# Candidate binders for a GIN-domain surface: a residue-by-residue record

Target, a putative auto-transporter adhesin head GIN domain-containing protein from Flavobacteriaceae: MKKVNLLLAAILLMVGAVNAQYNKTIKGKTFDRIKLDGNIRLYLEQGPEVELDIKARKPHYVDDYSIGVRNNVLYIQVRNNHSGATPKLKIFLKHPQLKGVDVDGLVHVNTTGPIKGEEFKLKGDGLIRGHVDLDVEYLKVDLDGMCFMSISGKADRSVLQLDGLGRINAGDLETIEVSKSAEGLAGIRLQ

Starting minibinder, 65 residues: MSKKEEIDKLIEPYLEELKESMKWLEELIKEYSDDPETREELIEFYDELKSQYDKLEEWRKKRKQ

Folding the sequences together gives this model.
């Protein structure tokens, strides 16, 4: 009983300390792009202020990632750990006008509601899956590896590229001008 | 070379790539035995490749008949 209560308190303190650390790290810094490297599930939402929430099955998994802002890019990258499984992070980002996401590794990219703006660029390398809902003037999606991405909404101009295995399903994307390129065992579906 | 042999030459490298990728995913899934959520995501990748493999193999079988 007493040991279990101490463990629960320690877990809660670790979560609070980790959240304070990364929020302190990005406080007062601006970014319009995010670069992710690891085992990550991203939930991206457009909103009036930047809000970043990082969750993990075990709180100390966040310590396996470095987090920082440089050159207007938020970096969240797994440290050089090449043995065994990469710990999973769930990242909830609310941002007023994110212009792009660059992902590497095992990454799921999902939007919550549409992302509206002038441009949105998604670049990915690895095992990539997800769904993005957009209302933009220019969309670029450039994926390499084993990728299954669904795209919906509107883009005046889109450039869709997949090299490797999988699919970009843009059957629910309204677009005026489109350029597509698929190499390998890859397909791109349009309206 | 017969038309059947020409098509088999075009398909076989893709079937081999799919099989190699599925084997790699099986090993990766084993690494995540203590992370059920990640393992399920990797199984979803495997299932997509398996579906594509089965479709190509079925298409190849029909042409052989």
């Amino acid at each position: 009983m007493k040991k279990v209560n101490l463990l629960l308190a320690a877990i809660l303190l670790m979560v609070g300390a980790v959240n304070a650390q990364y929020n302190k790290t990005i406080k007062g810094k601006t970014f319009d792009r995010i670069k992710l490297d690891g085992n990550i599930r991203l939930y991206l939402e457009q909103g009036p202020e930047v809000e970043l929430d990082i969750k993990a099955r075990k709180p100390h998994y966040v310590d396996d990632y470095s987090i920082g802002v440089r050159n207007n890019v938020l970096y969240i990258q797994v440290r050089n750990n090449h043995s065994g499984a990469t710990p999973k992070l769930k990242i909830f980002l609310k941002h007023p006008q994110l212009k792009g996401v660059d992902v590497d590794g095992l990454v799921h990219v999902n939007t919550t509601g549409p992302i509206k703006g002038e441009e949105f660029k998604l670049k990915g390398d690895g095992l990539i899956r997800g769904h993005v809902d957009l209302d933009v003037e220019y969309l670029k999606v450039d994926l390499d590896g084993m990728c299954f991405m669904s795209i919906s909404g509107k883009a005046d101009r889109s450039v869709l590229q997949l090299d490797g295995l999988g699919r970009i399903n843009a059957g629910d994307l309204e677009t005026i001008e489109v350029s597509k390129s698929a190499e390998g065992l890859a397909g791109i579906r349009l309206q | 070379m017969s038309k059947k042999e020409e098509i088999d030459k075009l398909i076989e490298p893709y079937l081999e790539e799919l099989k190699e990728s599925m084997k790699w995913l099986e090993e990766l899934i084993k690494e995540y035995s203590d992370d059920p959520e990640t393992r399920e995501e990797l199984i979803e990748f495997y299932d997509e490749l398996k579906s594509q493999y089965d479709k190509l193999e079925e298409w190849r079988k029909k042409r052989k008949q």

## The site and the starting contacts

Everything here, structures and outcomes alike, is computed; no binding has been measured.

The target offers a greasy patch on its strands (Leu106, Leu127, Ile128, Met146, Phe148) ringed by positive charge: Arg41, Lys88, Lys90, Arg129 and Arg167. Leu185 sits in a loop at one side. The binder is two helices joined by a loop. In the starting model, helix 1 places Tyr14 and Leu18 on target Leu185, and Trp24 and Leu25 on the greasy patch. The loop's Tyr32 covers target Ala85 and Thr86. Helix 2 sets Leu42, Phe45 and Leu49 on the patch, while Glu37, Glu41 and Glu48 pair with the surrounding charges.

## Helix 2 facing Arg41, and the loop

Candidate 1 makes two replacements in helix 2, Glu41 to Trp and Leu42 to Tyr. It scores far below the parent, which stays unchanged. In the parent, Glu41 forms salt bridges with target Arg41 and Lys88, and Leu42 lies on target Leu106. With both replaced, the model finds no placement it trusts, so there are no new contacts to interpret.

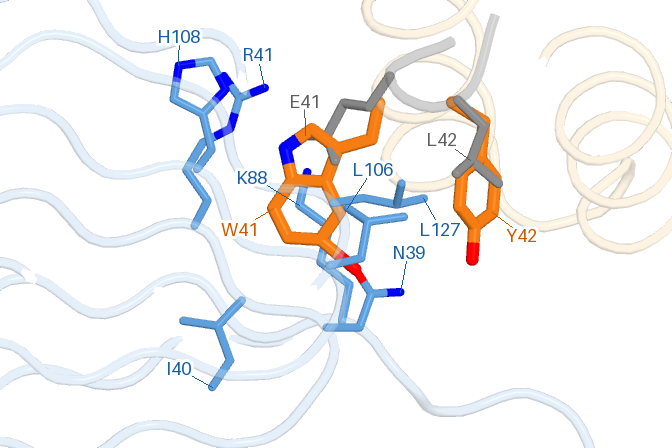
Binder Glu41 to Trp and Leu42 to Tyr near target Arg41, Lys88, Leu106 and His108, with old side chains gray, new ones orange and target residues blue. Each close-up shows one of several predicted models, with close polar atoms joined by dashes; a bond that most other predictions lack is treated as absent in the text.

Candidate 2 carries Glu31 to Gln, at the end of helix 1, and Asp34 to Glu, in the loop. The prediction barely moves, and the parent is kept. Residue 31 only grazes the target before and after. Residue 34 bonds to target Arg57 through its own backbone, a link that survives the longer side chain, which probably explains the indifference.

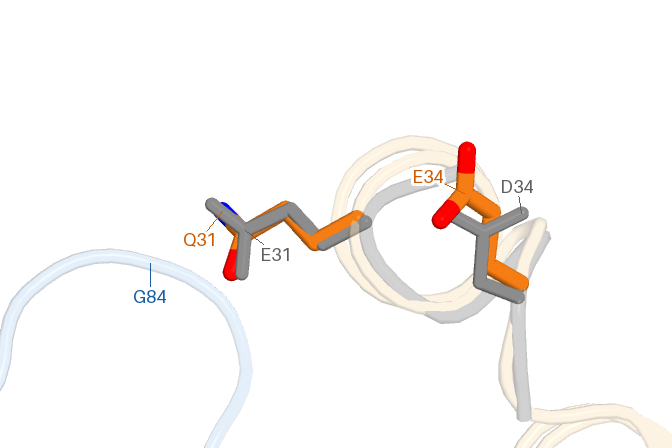
Binder Glu31 to Gln and Asp34 to Glu, with target Gly84.

Candidate 3 combines Tyr14 to Asn in helix 1 with Glu41 to Asp in helix 2. It comes out ahead in the prediction, and both replacements carry forward. Asn14 still touches target Leu185. Asp41 keeps the salt bridges to target Arg41 and Lys88 and now also meets His108; retaining the negative charge on a shorter side chain plausibly suits this spot. The two changes are not separated, so neither can claim the gain.

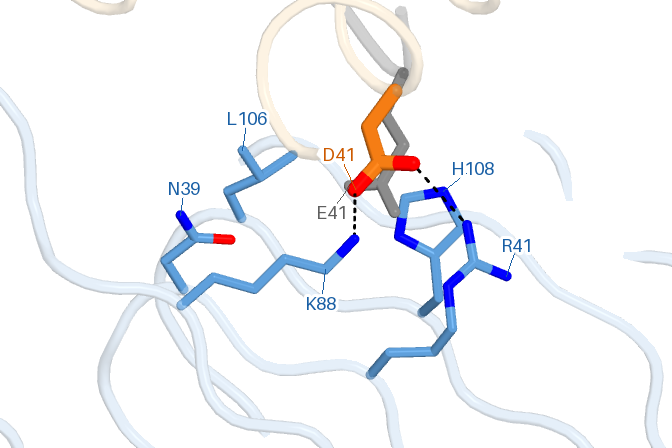
Binder Glu41 to Asp beside target Arg41, Lys88 and His108.

## The Lys90 edge and the Leu106 contact

Candidate 4 takes Glu37 to Gln and Leu42 to Met, both in helix 2. The result is a large predicted loss, and the parent stands. Glu37 had a salt bridge with target Lys90; neutral Gln37 merely brushes Lys88 and Lys90. Met42 still rests on Leu106. The missing charge pair may contribute, though the contacts do not show how much each change costs.

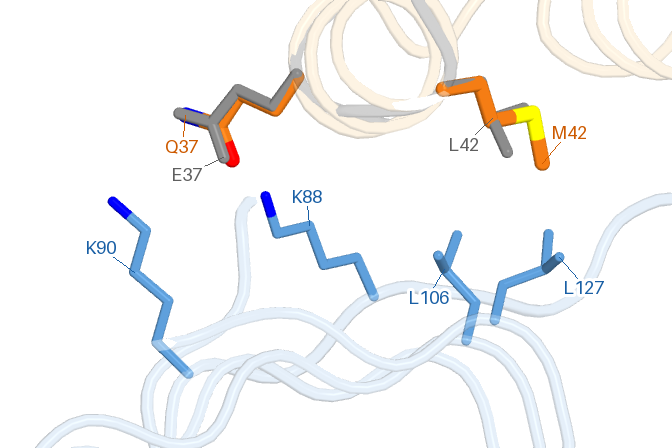
Binder Glu37 to Gln and Leu42 to Met near target Lys88, Lys90 and Leu106.

Candidate 5 brings Leu28 to Met in helix 1 and Leu42 to Asn in helix 2. By the model it is much less likely to bind, and it is set aside. Met28 gains contact with target Ala85, but Asn42 hardly reaches Leu106, where Leu42 had lain snugly. The whole binder shifts, and Trp24 leaves Met146. A polar side chain is probably a poor match for Leu106, although the shift blurs the cause.

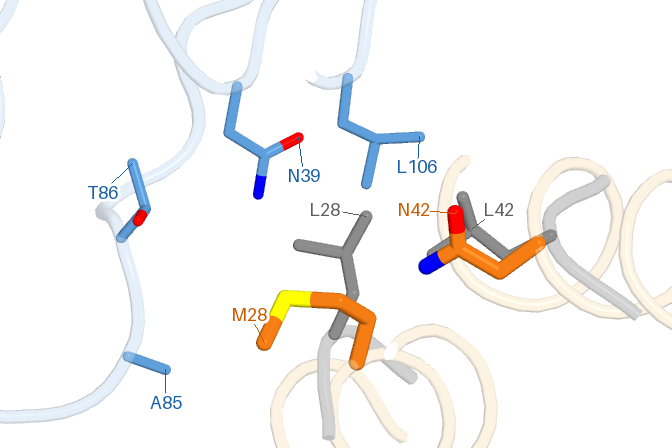
Binder Leu28 to Met and Leu42 to Asn near target Ala85 and Leu106, with the old binder laid onto the new pose.

Candidate 6 pairs Glu37 to Ile with Glu44 to Asp, again in helix 2. It scores below the parent and is not adopted. Ile37 contacts target Lys88 but cannot form the salt bridge Glu37 made with Lys90. Asp44 nearly loses touch with Arg129, which Glu44 had engaged through a salt bridge. Swapping charge for grease beside lysines is a likely part of the problem.

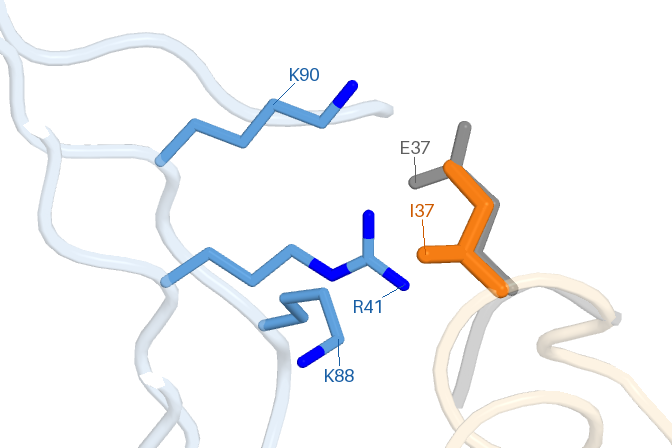
Binder Glu37 to Ile beside target Arg41, Lys88 and Lys90.

Candidate 7 tests Glu31 to Gln together with Glu48 to Leu, the latter in helix 2. It comes out behind in the prediction, so the parent remains. Residue 31 grazes the same loop residues either way. Glu48 had salt bridges with target Arg129 and Arg167; Leu48 keeps only the contact with Phe148. A greasy side chain close to two arginines seems ill matched.

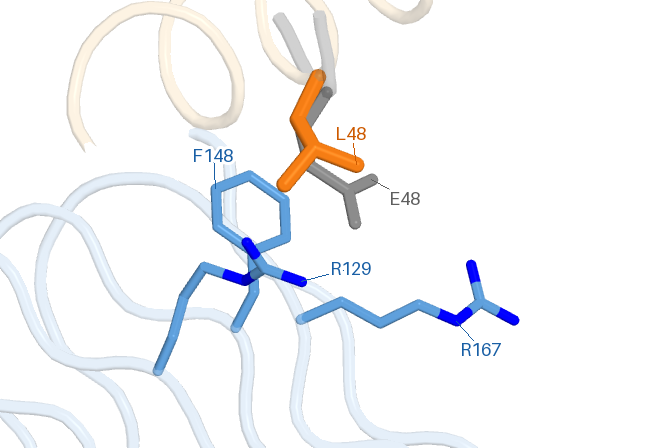
Binder Glu48 to Leu near target Arg129, Phe148 and Arg167.

## The Leu185 side and the end of helix 2

Candidate 8 has Glu17 to Ile in helix 1 and Gln52 to Met in helix 2. This is a predicted gain, and both replacements join the parent. Ile17 stays on target Leu185, as Glu17 did, while Met52 reaches Phe148, where Gln52 had only skimmed Leu185. Nonpolar side chains plausibly suit these nonpolar neighbors better; the credit belongs to the pair.

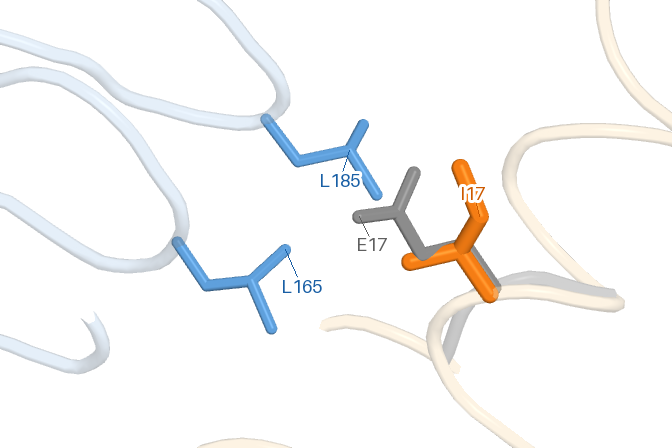
Binder Glu17 to Ile near target Leu165 and Leu185.

Candidate 9 alters Leu10 to Gln in helix 1 and Glu44 to Ala in helix 2. It scores level with the parent, which is retained. Residue 10 has no steady target contact in either form. Ala44 gives up the salt bridge with target Arg129, yet the prediction hardly responds, perhaps because Glu48 still pairs with that arginine.

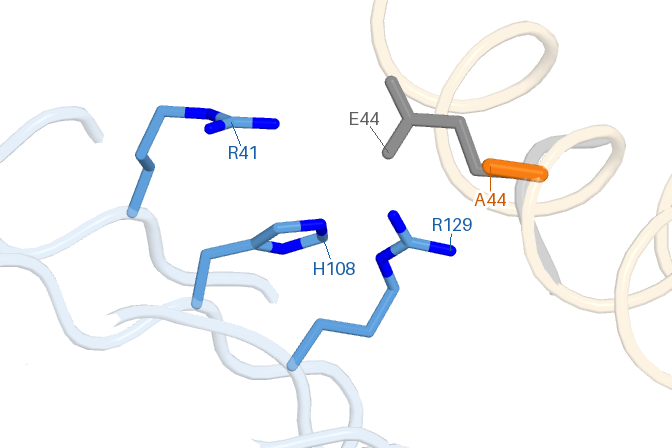
Binder Glu44 to Ala with target Arg41, His108 and Arg129.

## The greasy center and its charged rim

Candidate 10 introduces Asp35 to His in the loop and Phe45 to Arg in helix 2. It scores far below the parent and goes no further. Phe45 touches six target residues: Leu106, Leu127, Ile128, Arg129, Met146 and Phe148. Arg45 keeps two of them, bonds to the backbone of Leu127, and brings its positive charge near Arg129. His35 also loses Asp35's salt bridge with target Arg57. Placing charge in a greasy center, near a like charge, probably hurts.

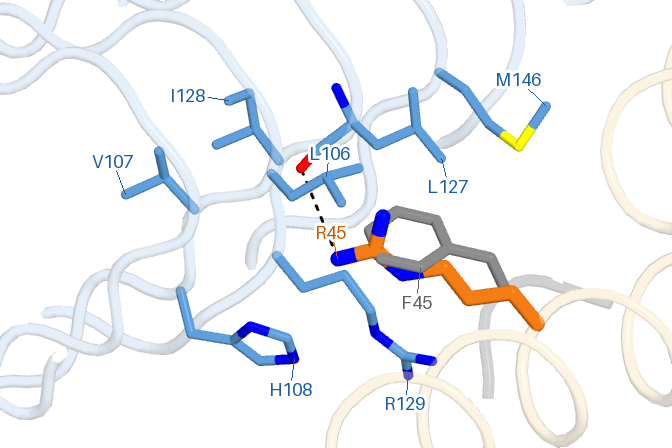
Binder Phe45 to Arg among target Leu127, Ile128, Arg129 and Met146.

Candidate 11 joins Asp34 to Tyr in the loop with Glu48 to Phe in helix 2. A large predicted loss follows, and the parent holds. Tyr34 preserves the backbone bond to target Arg57, but neighboring Asp35 drops its salt bridge there. Phe48 still touches Arg129 and Phe148 without pairing with either arginine. Lost charge pairing is a reasonable suspect, shared between the two sites.

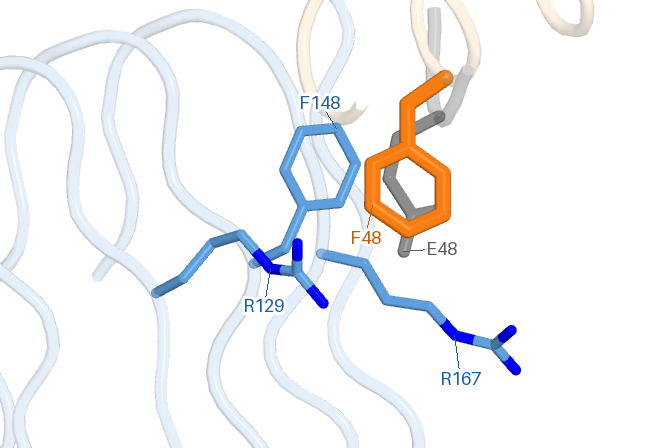
Binder Glu48 to Phe near target Arg129, Phe148 and Arg167.

Candidate 12 sets Asp41 to Trp alongside Glu48 to Phe, both in helix 2. By the model it is far less likely to bind, and neither change is kept. Trp41 spreads over target Arg41, Leu106, His108, Leu127 and Arg129, but the salt bridges to Arg41 and Lys88 vanish and Leu42 loses Leu106. More contact does not mean a better prediction here; the bulky ring may displace its neighbors.

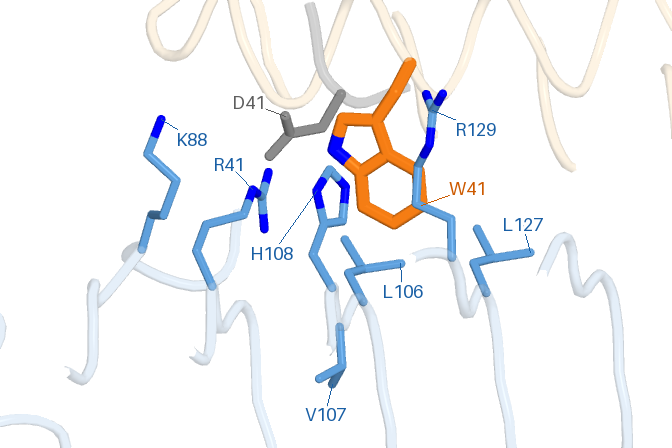
Binder Asp41 to Trp among target Arg41, Leu106, His108 and Arg129.

Candidate 13 holds Ile17 to Val in helix 1 and Glu48 to Trp in helix 2. It comes out far behind in the prediction, leaving the parent in place. Val17 slips off target Leu185 and just reaches Leu165. Trp48 contacts Phe148, Leu165 and Gly166 but forfeits the salt bridges to Arg129 and Arg167. The smaller side chain at 17 and the large uncharged one at 48 could each contribute.

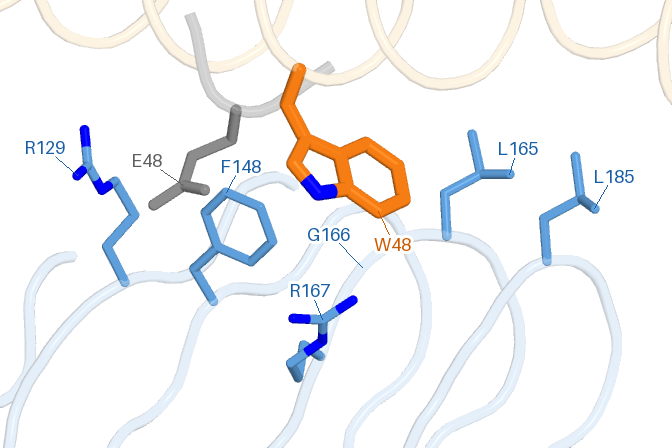
Binder Glu48 to Trp near target Arg129, Phe148, Leu165 and Arg167.

Candidate 14 changes Asp41 to Gln and Phe45 to Val in helix 2. The predicted loss is large, and the parent is unchanged. Gln41 hydrogen-bonds to target His108 but has no charge to offer Arg41 and Lys88. Val45 touches only Leu127 and Arg129, well short of Phe45's reach. Being smaller, valine probably leaves the greasy patch underfilled.

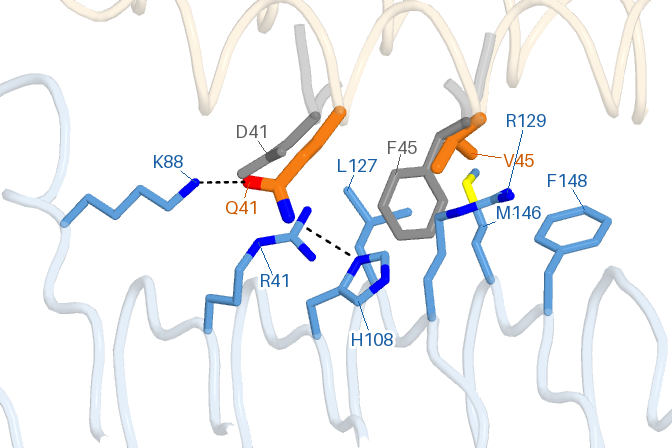
Binder Phe45 to Val and Asp41 to Gln near target Arg41, His108, Leu127 and Met146.

## The arginine pair and the center again

Candidate 15 shortens two helix 2 side chains, Glu37 to Asp and Glu48 to Gly. The prediction is essentially flat, and the parent is kept. Asp37 only grazes target Arg57 and Lys88, and Gly48 surrenders both arginine salt bridges. Meanwhile Leu49 gains Leu165, and Met52 gains Gly166 and Leu185, which may offset the losses.

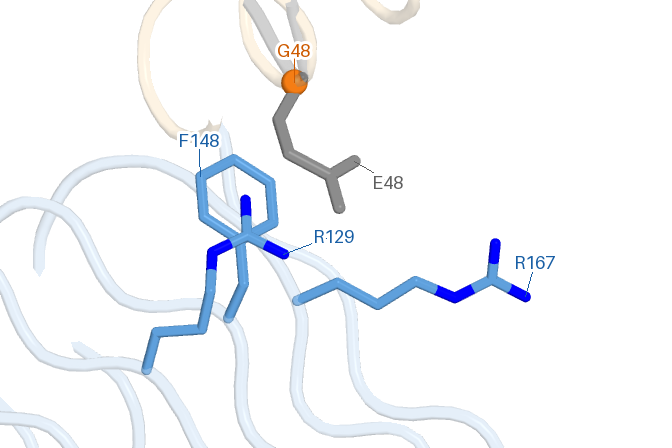
Binder Glu48 to Gly near target Arg129, Phe148 and Arg167.

Candidate 16 strips two acids from helix 2, Glu44 to Ala and Glu48 to Gly. It too scores about even with the parent and is not carried forward. Salt bridges to target Arg129 and Arg167 disappear, though Ala44 still touches Arg129. Elsewhere Glu40 pairs with target Arg41 and Leu49 reaches Leu165, possible compensation for what is lost.

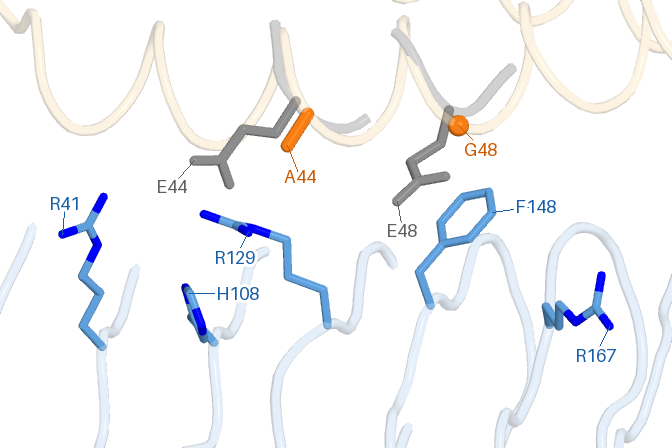
Binder Glu48 to Gly and Glu44 to Ala near target Arg129, Phe148 and Arg167.

Candidate 17 puts Asp41 to Met and Phe45 to Tyr into helix 2. It scores far below the parent, which stands. Met41 touches target Arg41 but cannot pair with it or Lys88. Tyr45 bonds to the backbone of Leu127 and Ile128 and keeps some greasy contacts, yet loses Leu106 and Arg129. The lost charge at 41 is a likely factor; the polar group added at 45 may be another.

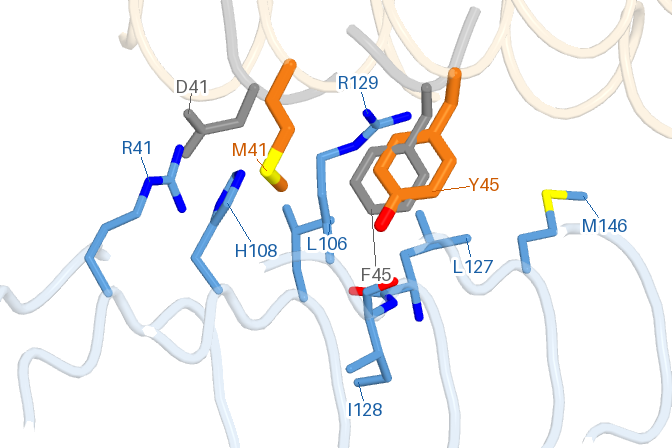
Binder Phe45 to Tyr and Asp41 to Met near target Arg41, Leu127, Ile128 and Met146.

## The overall best

The best design is the parent from candidate 8, carrying Tyr14 to Asn, Glu17 to Ile, Glu41 to Asp and Gln52 to Met. It scores far above the starting design in the prediction.

Final design: MSKKEEIDKLIEPNLEILKESMKWLEELIKEYSDDPETREDLIEFYDELKSMYDKLEEWRKKRKQ

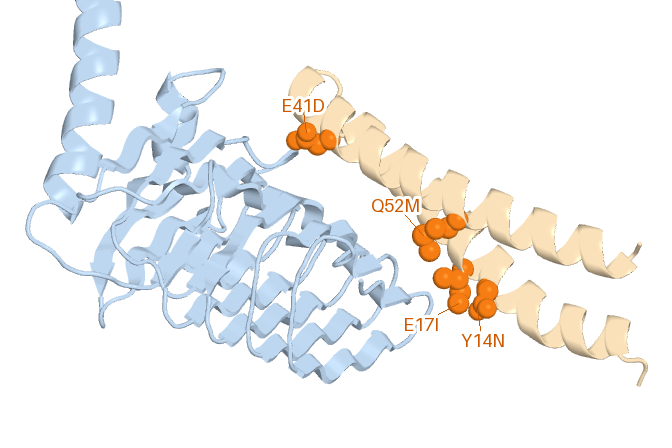
The whole final complex, with the target pale blue, the binder pale orange and the side chains that differ from the start shown as orange spheres.

## What this target wants from a binder

The predictions favor a greasy core framed by acids. Position 45 wants phenylalanine: Arg, Val and Tyr all fall far behind, though always with a second change. Leucine at 42 looks similarly valuable against target Leu106, with Tyr, Met and Asn each failing in company.

Around that core, position 41 wants a negative charge for target Arg41 and Lys88. Aspartate appears in a gain, while Trp, Gln and Met appear only in large losses. Position 37 also seems to prefer an acid near the lysines: Asp is tolerated, whereas Gln and Ile accompany losses.

Position 48 is subtler. Glycine is tolerated twice despite losing both salt bridges, so those bridges do not look essential; Leu, Phe and Trp beside the arginines are what to avoid. Position 44 tolerates alanine. Toward target Leu185 and Phe148, the predictions favor Ile17 and Met52 as a pair, and Asn14 is acceptable alongside Asp41. Throughout, extra contact is a poor guide when it costs charge pairing or disturbs the greasy center.